# Design notebook: a 63-residue minibinder against a Bacteroidota histidine kinase domain

The target is the signal transduction histidine kinase subgroup 3 dimerisation and phosphoacceptor domain-containing protein from Bacteroidota.

Target sequence: MIARTIDEVISALEEIIQDCIRTNNRAGYFAMVYYCTTLRVKKDILLNNFEDGPRMERFDVLFANYYLRAWHQWQAGKPTAAAWEIVFETAAHLPAVLMQHLLLGMNAHINLDLGTTAVETMRDGRLPDIRRDFNSINTILGAMIDKVQENIGRVSPLMGLLDLHARNRDELLVQFSINLARDGAWRFAEDLHDKVGADYQTCLAARDNCIAQLGKNLASPRGFLLKYTLKAIRATERLAPGEIINILKVI

Starting binder, the first parent: MKLKEFLKKLKKRLDNRPNYTPEDLRKIVKEIKEFLKEAGSKGFDTEEVMFEIIKVLADKFED

Co-folded model of the target and the binder:
């Protein structure tokens, strides 16, 4: 479904979330966090906390439609962005932990969709004019992830074992940074902004393939010790996915 | 405490309480961190020690 307003985005996300709860689909983990993020964006628009509120409503609708389109294409068995296919494939078929599912959604949406959305929003304007509000979206999503981490022990009681891997800072899962993803998304937006037609599509496809590869590494990290650690964490995530989705409802 | 003794203690605790609560599991994580800190201060290869501990946990909770 293609949303036209932020309220339609919220309604579409509620439908996806209820479907994931009913079917115990782990894709609902990111959907819930994104829903909470979207509610906060709407609140900040109403409170005049963005430099350009009407622009940010258009931005958020375009941004959400990348996720909504990818979800509906996947549900219909149709091709979608490679980065999003990793997210949904992992939710359906791989033994990933809650944090991996969240990071996969963050990877696809921030590293691919955020910069693309900035370019589309500013297509008749100057890309730098949206930079401050662009950064604000990323800050809101980061705050939601921090809240999940504060409550992670309820869902993933062995999650603290990942602290043991701090010395092995080469692992993408341990080193994912919302700030680095934001900065990379902005650089991607700068690369994409002046491209049209075939050059635009080529640039976007190359980014999608790169972000899909990062997603594969997040879903199935290399490293024998890390793989065993994640296996142990996964084995003690005992709640049904629908129950976990309800726990993730934090604002 | 030596690694073999810690592993025996860990296995015994896991065998005696097959339906652990999230709080019990978080306490086990704390004990593991404390043991690894002690092992590192004594010059043991903490990565090897960590692997042995994690293997016991993975084997116990694997369905």
């Amino acid at each position: 479904m293609i949303a036209r307003t932020i309220d339609e985005v919220i309604s579409a996300l509620e439908e996806i979330i209820q479907d994931c709860i009913r079917t115990n689909n782990r894709a609902g983990y990111f959907a819930m966090v994104y829903y909470c993020t979207t509610l906060r964006v709407k609140k900040d628009i109403l409170l005049n906390n963005f430099e350009d509120g009407p622009r940010m409503e258009r931005f958020d609708v375009l941004f959400a439609n990348y996720y909504l389109r990818a979800w509906h294409q996947w549900q219909a068995g149709k091709p979608t962005a490679a980065a999003w296919e990793i997210v949904f494939e992992t939710a359906a078929h791989l033994p990933a932990v809650l944090m991996q599912h969240l990071l996969l959604g963050m990877n696809a949406h921030i590293n691919l969709d955020l910069g693309t959305t900035a370019v589309e929003t500013m297509r008749d304007g100057r890309l730098p004019d949206i930079r401050r509000d662009f950064n604000s979206i990323n800050t809101i999503l980061g705050a939601m992830i921090d809240k999940v981490q504060e409550n992670i022990g309820r869902v993933s009681p062995l999650m603290g074992l990942l602290d043991l891997h701090a010395r092995n800072r080469d692992e993408l899962l341990v080193q994912f940074s919302i700030n680095l993803a934001r900065d990379g998304a902005w650089r991607f937006a700068e690369d994409l902004h002046d491209k049209v037609g075939a050059d635009y599509q080529t640039c976007l496809a190359a980014r999608d393939n790169c972000i899909a590869q990062l997603g594969k590494n997040l879903a199935s990290p290399r490293g024998f010790l890390l793989k065993y650690t994640l296996k142990a964490i996964r084995a003690t995530e005992r709640l049904a996915p629908g129950e976990i989705i309800n726990i993730l409802k934090v604002i | 405490m030596k690694l073999k003794e810690f592993l025996k203690k860990l296995k015994k605790r896991l065998d005696n309480r097959p339906n652990y609560t999230p709080e019990d599991l978080r306490k086990i994580v704390k004990e593991i961190k404390e043991f690894l800190k002690e092992a590192g201060s004594k010059g043991f290869d903490t990565e090897e020690v960590m692997f042995e501990i994690i293997k016991v946990l993975a084997d116990k909770f694997e369905d």

Every structure and every binding effect described here is computed; none has been measured.

## Val29Thr + Lys33Thr

This design places two threonines on the binder's helix 2, and it is predicted to bind more weakly than the parent, which stays in place. In the parent, Val29 rests against the target's Leu158, Gly160 and Leu161, while Lys33 forms a salt bridge with the target's Asp163. Neither threonine settles into a reliable position in the model. A likely factor is charge: threonine cannot pair with Asp163 as lysine does. The two mutations are not separated.

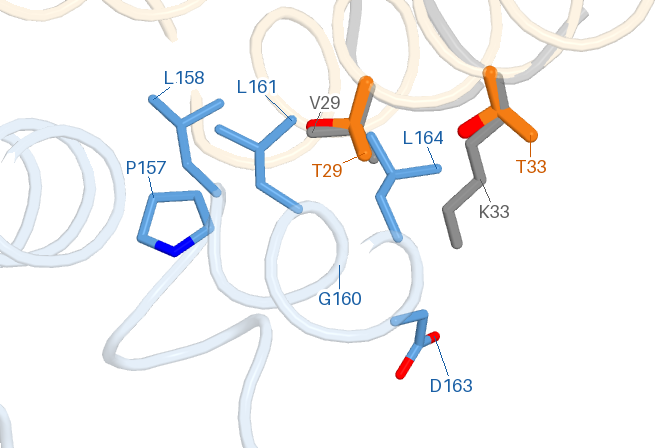
Close-up of Val29Thr and Lys33Thr with target residues Pro157, Leu158, Gly160, Leu161, Asp163 and Leu164; the old side chains are gray, the new ones orange and the target blue. Throughout, dashed lines are the polar contacts of just the one model drawn; the description keeps to bonds found in a majority of the models.

## Leu25Gln + Phe51Tyr

Here helix 2 receives a glutamine and helix 3 a tyrosine. The design ranks lower than the parent, which is kept. Leu25 touches the target's Pro157, Leu158 and Thr236; Gln25 keeps all three and adds a hydrogen bond to Thr236. Tyr51 likewise keeps the contacts of Phe51 with the target's Phe224 and Leu225. The loss may reflect polar groups placed against a largely nonpolar surface, though either mutation could be responsible.

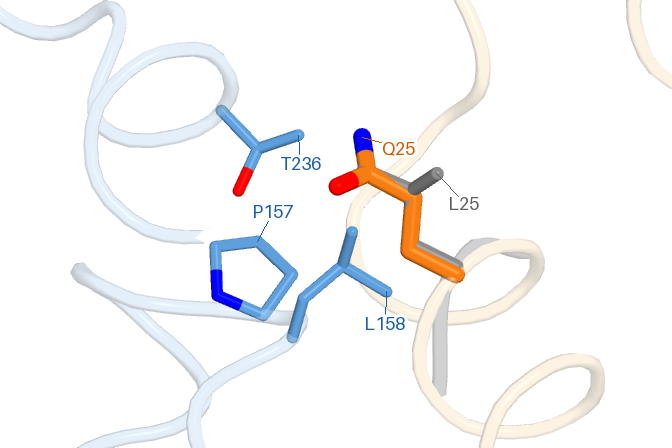
Close-up of Leu25Gln beside target residues Pro157, Leu158 and Thr236.

## Leu25Ile

This single mutation changes only the shape of the side chain at position 25, on helix 2. It brings a predicted loss, so leucine remains. Ile25 still meets the target's Pro157 and Leu158 but no longer reaches Thr236. Because nothing else changes, the result belongs to this position. Isoleucine is as greasy as leucine but branches closer to the backbone, so shape is the probable cause.

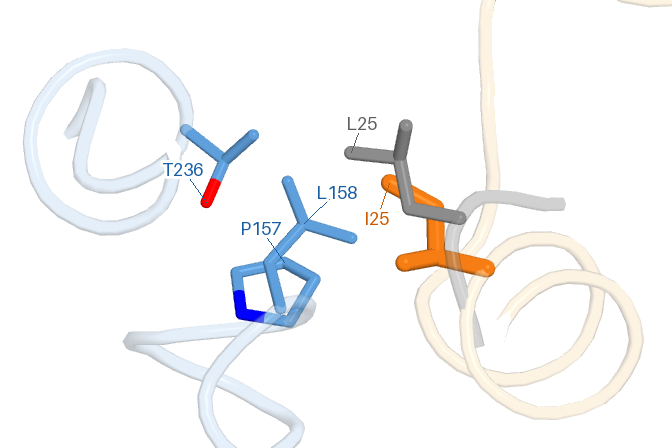
Close-up of Leu25Ile beside target residues Pro157, Leu158 and Thr236.

## Leu36Arg + Ile54Leu + Leu57Glu

One mutation falls on helix 2 and two on helix 3. The design is expected to be a far weaker binder, and the parent is unchanged. Before the swap, Leu36 sits on the target's Leu164, Ile54 on Leu225, Tyr228 and Thr229, and Leu57 on Leu161. Afterwards none of the three new side chains is placed with confidence. Two charged groups now face leucines, a plausible reason for the large drop, but the share of each mutation is unknown.

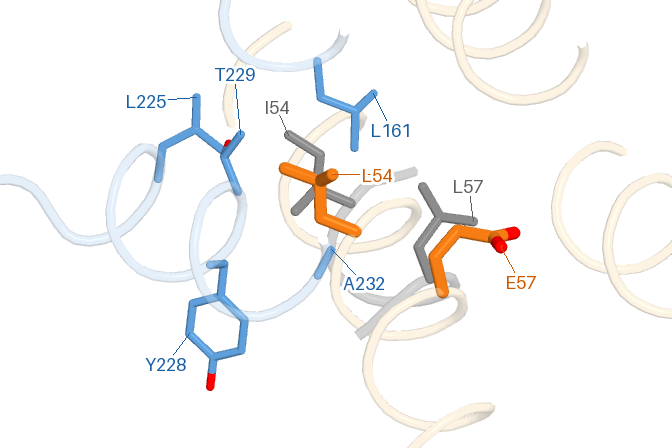
Close-up of Ile54Leu and Leu57Glu with target residues Leu161, Leu225, Tyr228, Thr229 and Ala232.

## Lys11Arg + Met50Phe + Glu62Ala

These mutations touch helix 1 once and helix 3 twice, and the design ranks level with the parent, which is retained. Position 11 has no steady target contact with either residue. Phe50 keeps Met50's contacts with the target's Leu164, His165 and Leu225 and adds Leu161. Ala62 gives up the salt bridge between Glu62 and the target's Lys231, leaving only a glancing touch. A gain at 50 may offset a loss at 62, but the combined result cannot show it.

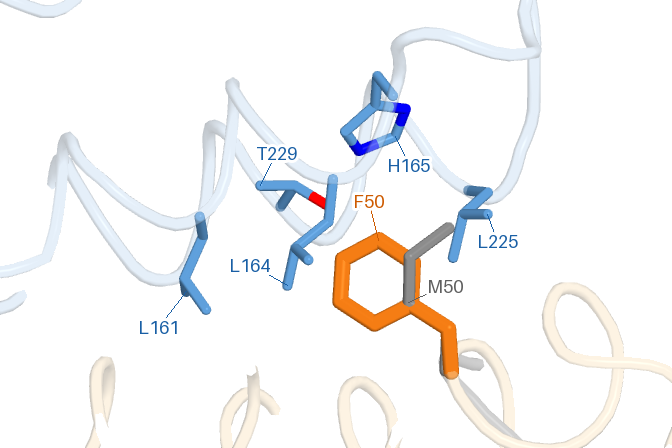
Close-up of Met50Phe with target residues Leu161, Leu164, His165, Leu225 and Thr229.

## Leu25Trp + Val29Gln + Lys33Trp

Three neighbouring positions on helix 2 change together. A predicted loss follows, and the parent holds its place. Leu25 and Val29 cover the target's Pro157, Leu158, Gly160, Leu161 and Thr236, while Lys33 pairs with Asp163. None of the replacements finds a dependable position. Tryptophan's bulk may be too much for the space leucine fills, and at position 33 it also removes the charge that pairs with Asp163.

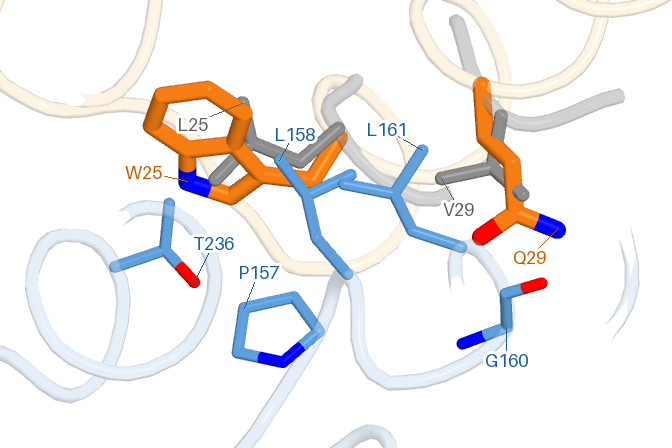
Close-up of Val29Gln and Leu25Trp with target residues Pro157, Leu158, Gly160, Leu161 and Thr236.

## Tyr20Ala + Pro22Leu + Val29Ile + Thr46Asp

This set spans a loop, helix 2 and helix 3. It is predicted to bind more weakly, so none of it is carried forward. Leu22 still meets the target's Pro157, and Ile29 keeps Val29's contacts with Leu158, Gly160 and Leu161. Ala20 even gains a hydrogen bond from its backbone to the target's Arg238, which Tyr20 merely grazes. Asp46 loses a faint touch on Arg167. These contacts do not explain the result.

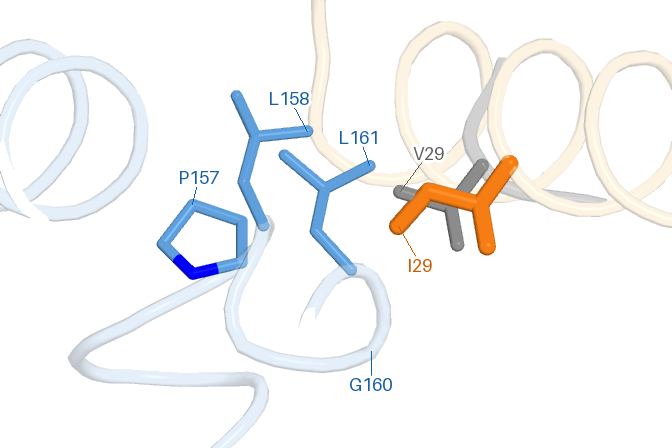
Close-up of Val29Ile with target residues Pro157, Leu158, Gly160 and Leu161.

## Arg26Gln

This single mutation on helix 2 swaps a charged side chain for a neutral polar one. The design ranks higher and becomes the parent, carrying Gln26. Arg26 hydrogen-bonds to the backbone of the target's Gly153 and lies on Pro157; Gln26 rests against both residues, without that hydrogen bond in this model. The gain may come from removing a positive charge near the target's Arg154.

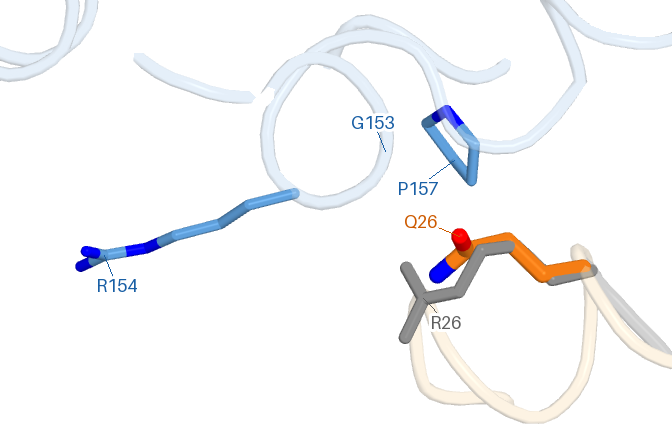
Close-up of Arg26Gln with target residues Gly153, Arg154 and Pro157.

## Phe61Leu + Asp63Asn

Both mutations lie at the binder's C-terminal end, one on helix 3 and one in the loop after it. Together they give a predicted gain, and both enter the parent. Leu61 keeps Phe61's contact with the target's Thr236, while position 63 has no steady contact before or after. Elsewhere, Lys55 picks up the target's Tyr228 and Lys33 lets go of Gly160. The contacts offer no clear reason, and the two mutations cannot be told apart.

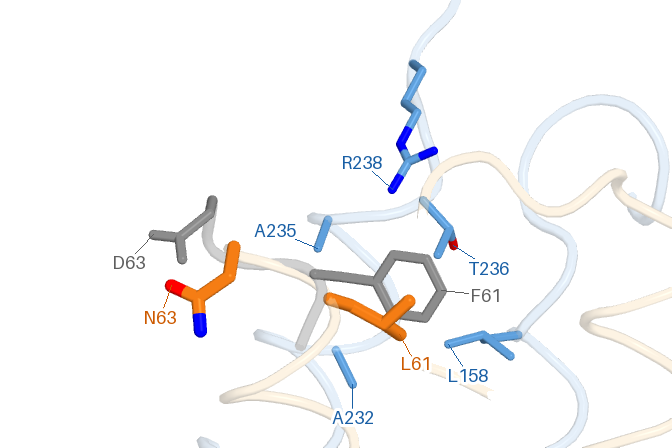
Close-up of Phe61Leu and Asp63Asn with target residues Leu158, Ala232, Ala235, Thr236 and Arg238.

## Gln26Lys + Glu47Asp + Phe51Tyr + Ile54Lys

One mutation is on helix 2 and three are on helix 3. The design is predicted to bind far more weakly, and the parent stands. There, Gln26 meets the target's Gly153 and Pro157, Glu47 grazes Leu225, and Phe51 and Ile54 cover Leu225 and Tyr228, with Phe51 also on Phe224 and Ile54 on Thr229. All four new side chains lack a trustworthy position. Lysine at 54 probably suits this mostly nonpolar patch poorly, though the blame may be shared.

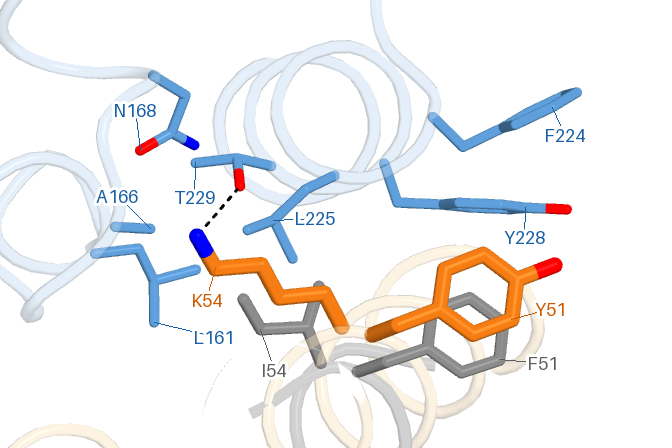
Close-up of Ile54Lys and Phe51Tyr with target residues Leu161, Ala166, Asn168, Phe224, Leu225, Tyr228 and Thr229.

## Glu47Asp + Met50Phe + Ala58Ile

All three mutations are on helix 3. This design is expected to be a stronger binder, and it replaces the parent with all three in place. Asp47 forms a salt bridge with the target's Arg167 and sits on Leu225. Phe50 adds Leu161 and His165 to Met50's contacts with Leu164 and Leu225, and Ile58 adds Tyr228 to Ala58's contacts with Lys231 and Ala232. Larger nonpolar side chains covering more surface probably contribute, but no single mutation earns the credit.

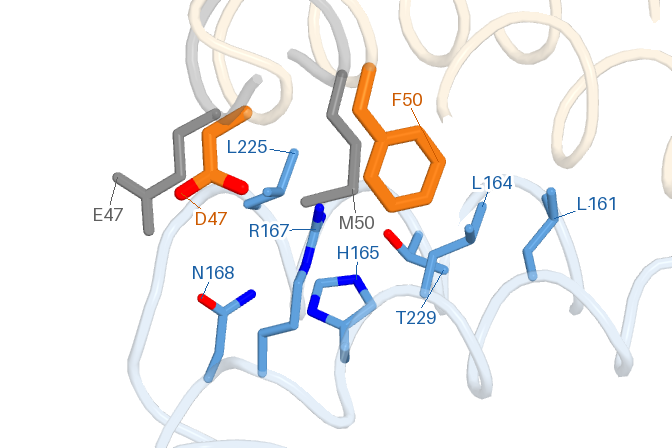
Close-up of Met50Phe and Glu47Asp with target residues Leu161, Leu164, His165, Arg167, Asn168, Leu225 and Thr229.

## Lys11Arg + Lys27Gln + Ile32Thr + Glu62Ala

These mutations are spread over all three helices. No real change in binding is predicted, and the parent is kept. Positions 11 and 27 have no steady target contact with any of the residues involved. Thr32 retains Ile32's contact with the target's Leu161. Ala62 loses the salt bridge to Lys231 and only skims Ala235, while Ile54 drops Leu225. The lost salt bridge appears to cost little here, unless another mutation compensates.

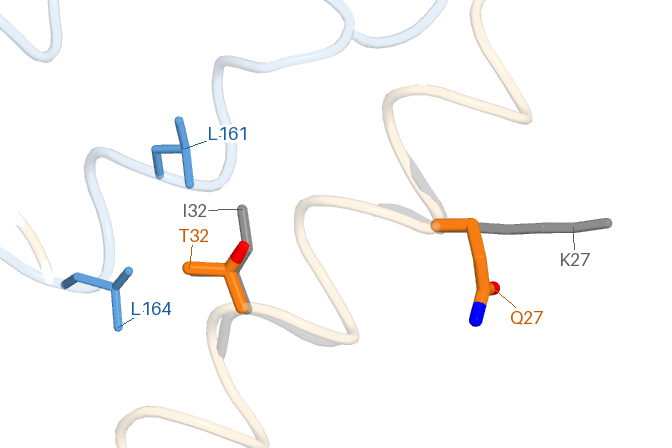
Close-up of Ile32Thr and Lys27Gln with target residues Leu161 and Leu164.

## Leu36Ile + Leu57Glu + Glu62Met

Helix 2 changes once and helix 3 twice. A large predicted loss results, leaving the parent as it was. Ile36 still meets the target's Leu164. Glu57 has no steady contact where Leu57 lightly touches Leu158, Leu161 and Ala232, and Met62 trades the Lys231 salt bridge for Ala235. Ile54 and Ile58 also lose contacts. A charge at 57 beside nonpolar residues is a reasonable suspect, not an isolated cause.

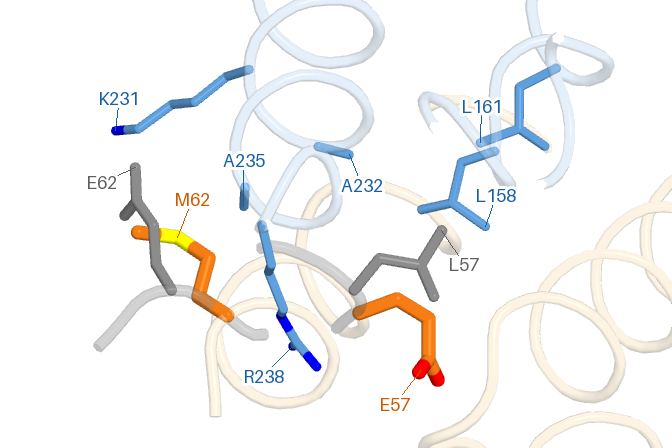
Close-up of Glu62Met and Leu57Glu with target residues Leu158, Leu161, Lys231, Ala232, Ala235 and Arg238.

## Leu25Val + Asp47Glu + Leu57Asp

This design alters one site on helix 2 and two on helix 3. It ranks far lower than the parent, which remains. The parent's Leu25 covers the target's Pro157, Leu158 and Thr236, and its Asp47 pairs with Arg167. The model places none of the new side chains with certainty. Valine is smaller than leucine, and Asp57 puts a charge near Leu158 and Leu161; either could contribute.

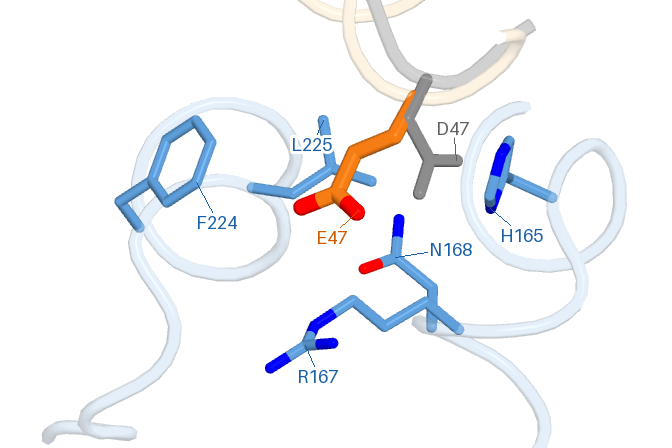
Close-up of Asp47Glu with target residues His165, Arg167, Asn168, Phe224 and Leu225.

## Leu25Arg + Phe51Leu + Asn63Lys

The mutations fall on helix 2, helix 3 and the C-terminal loop. The design is expected to be a much weaker binder, and the parent is not replaced. Arg25 touches the target's Gly153 and Pro157 but loses Leu158 and Thr236. Nearby, Pro22 and Gln26 lose their contacts with the target. Leu51 keeps Leu225 and Tyr228 and adds Phe224, while Lys63 reaches nothing steadily. A long, charged side chain probably fits poorly where leucine sat, though the other mutations may matter too.

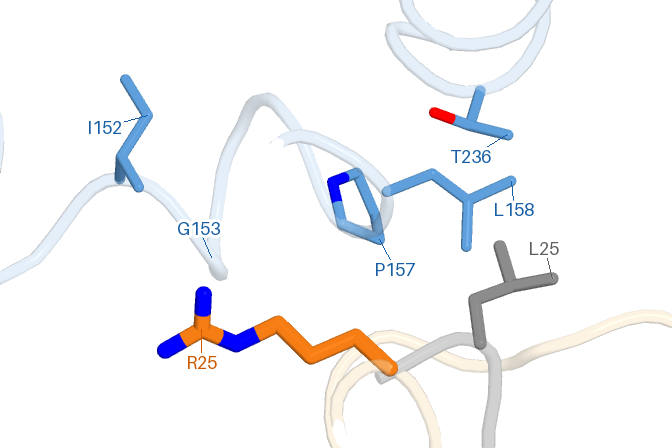
Close-up of Leu25Arg with target residues Ile152, Gly153, Pro157, Leu158 and Thr236.

## Lys4Glu + Leu36Ile + Ile54Leu + Lys55Met

One mutation each falls on helices 1 and 2, and two on helix 3. The design ranks higher, and all four join the parent. Position 4 has no steady target contact. Ile36 keeps the target's Leu164, and Leu54 keeps Leu225, Tyr228 and Thr229. The one new contact is Met55 on Tyr228. Methionine's flexible, nonpolar chain may suit that aromatic ring, but the gain belongs to the set.

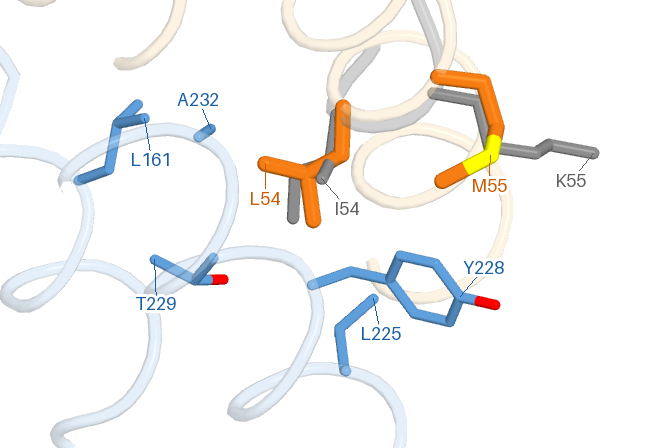
Close-up of Ile54Leu and Lys55Met with target residues Leu161, Leu225, Tyr228, Thr229 and Ala232.

## The best design

The design just described is the best overall, with a large predicted gain over the starting binder.

Best binder: MKLEEFLKKLKKRLDNRPNYTPEDLQKIVKEIKEFIKEAGSKGFDTDEVFFEILMVLIDKLEN

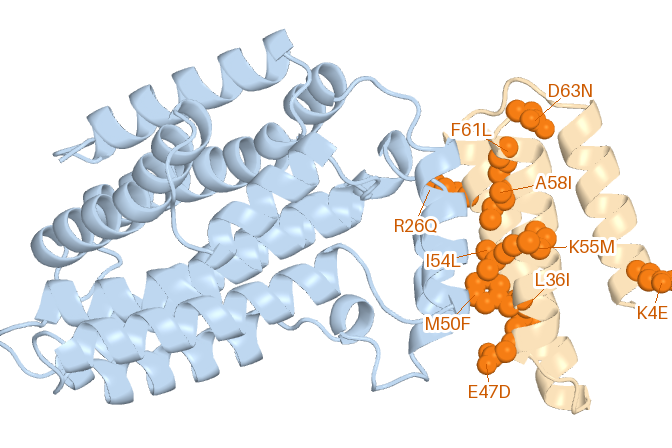
The whole complex of the best design, with the target pale blue, the binder pale orange and the side chains that differ from the start shown as orange spheres.

## What this target wants from a binder

The predictions favor two binder helices that present mostly nonpolar side chains, with a few well-placed polar ones. On helix 2, leucine at 25 is the clearest preference: isoleucine alone lowers the ranking, and glutamine, tryptophan, valine and arginine all appear in weaker designs. Glutamine at 26 is favored over arginine, again by a single mutation. Valine at 29 and lysine at 33, opposite the target's Asp163, are best kept, though their replacements were only tried in groups. Position 36 accepts leucine or isoleucine.

On helix 3, phenylalanine at 51 and a nonpolar residue at 54 and 57 look sensible; acidic residues at 57 appear only in much weaker designs, always with other changes. Phenylalanine at 50, isoleucine at 58 and methionine at 55 each arrive in a favorable group, as do aspartate at 47 and leucine at 61. Glutamate at 62 can pair with the target's Lys231, yet alanine there accompanies no net change.

The main thing to avoid is charge facing the target's leucines. Kept contacts are no guarantee either: several designs hold on to most of theirs and still rank lower.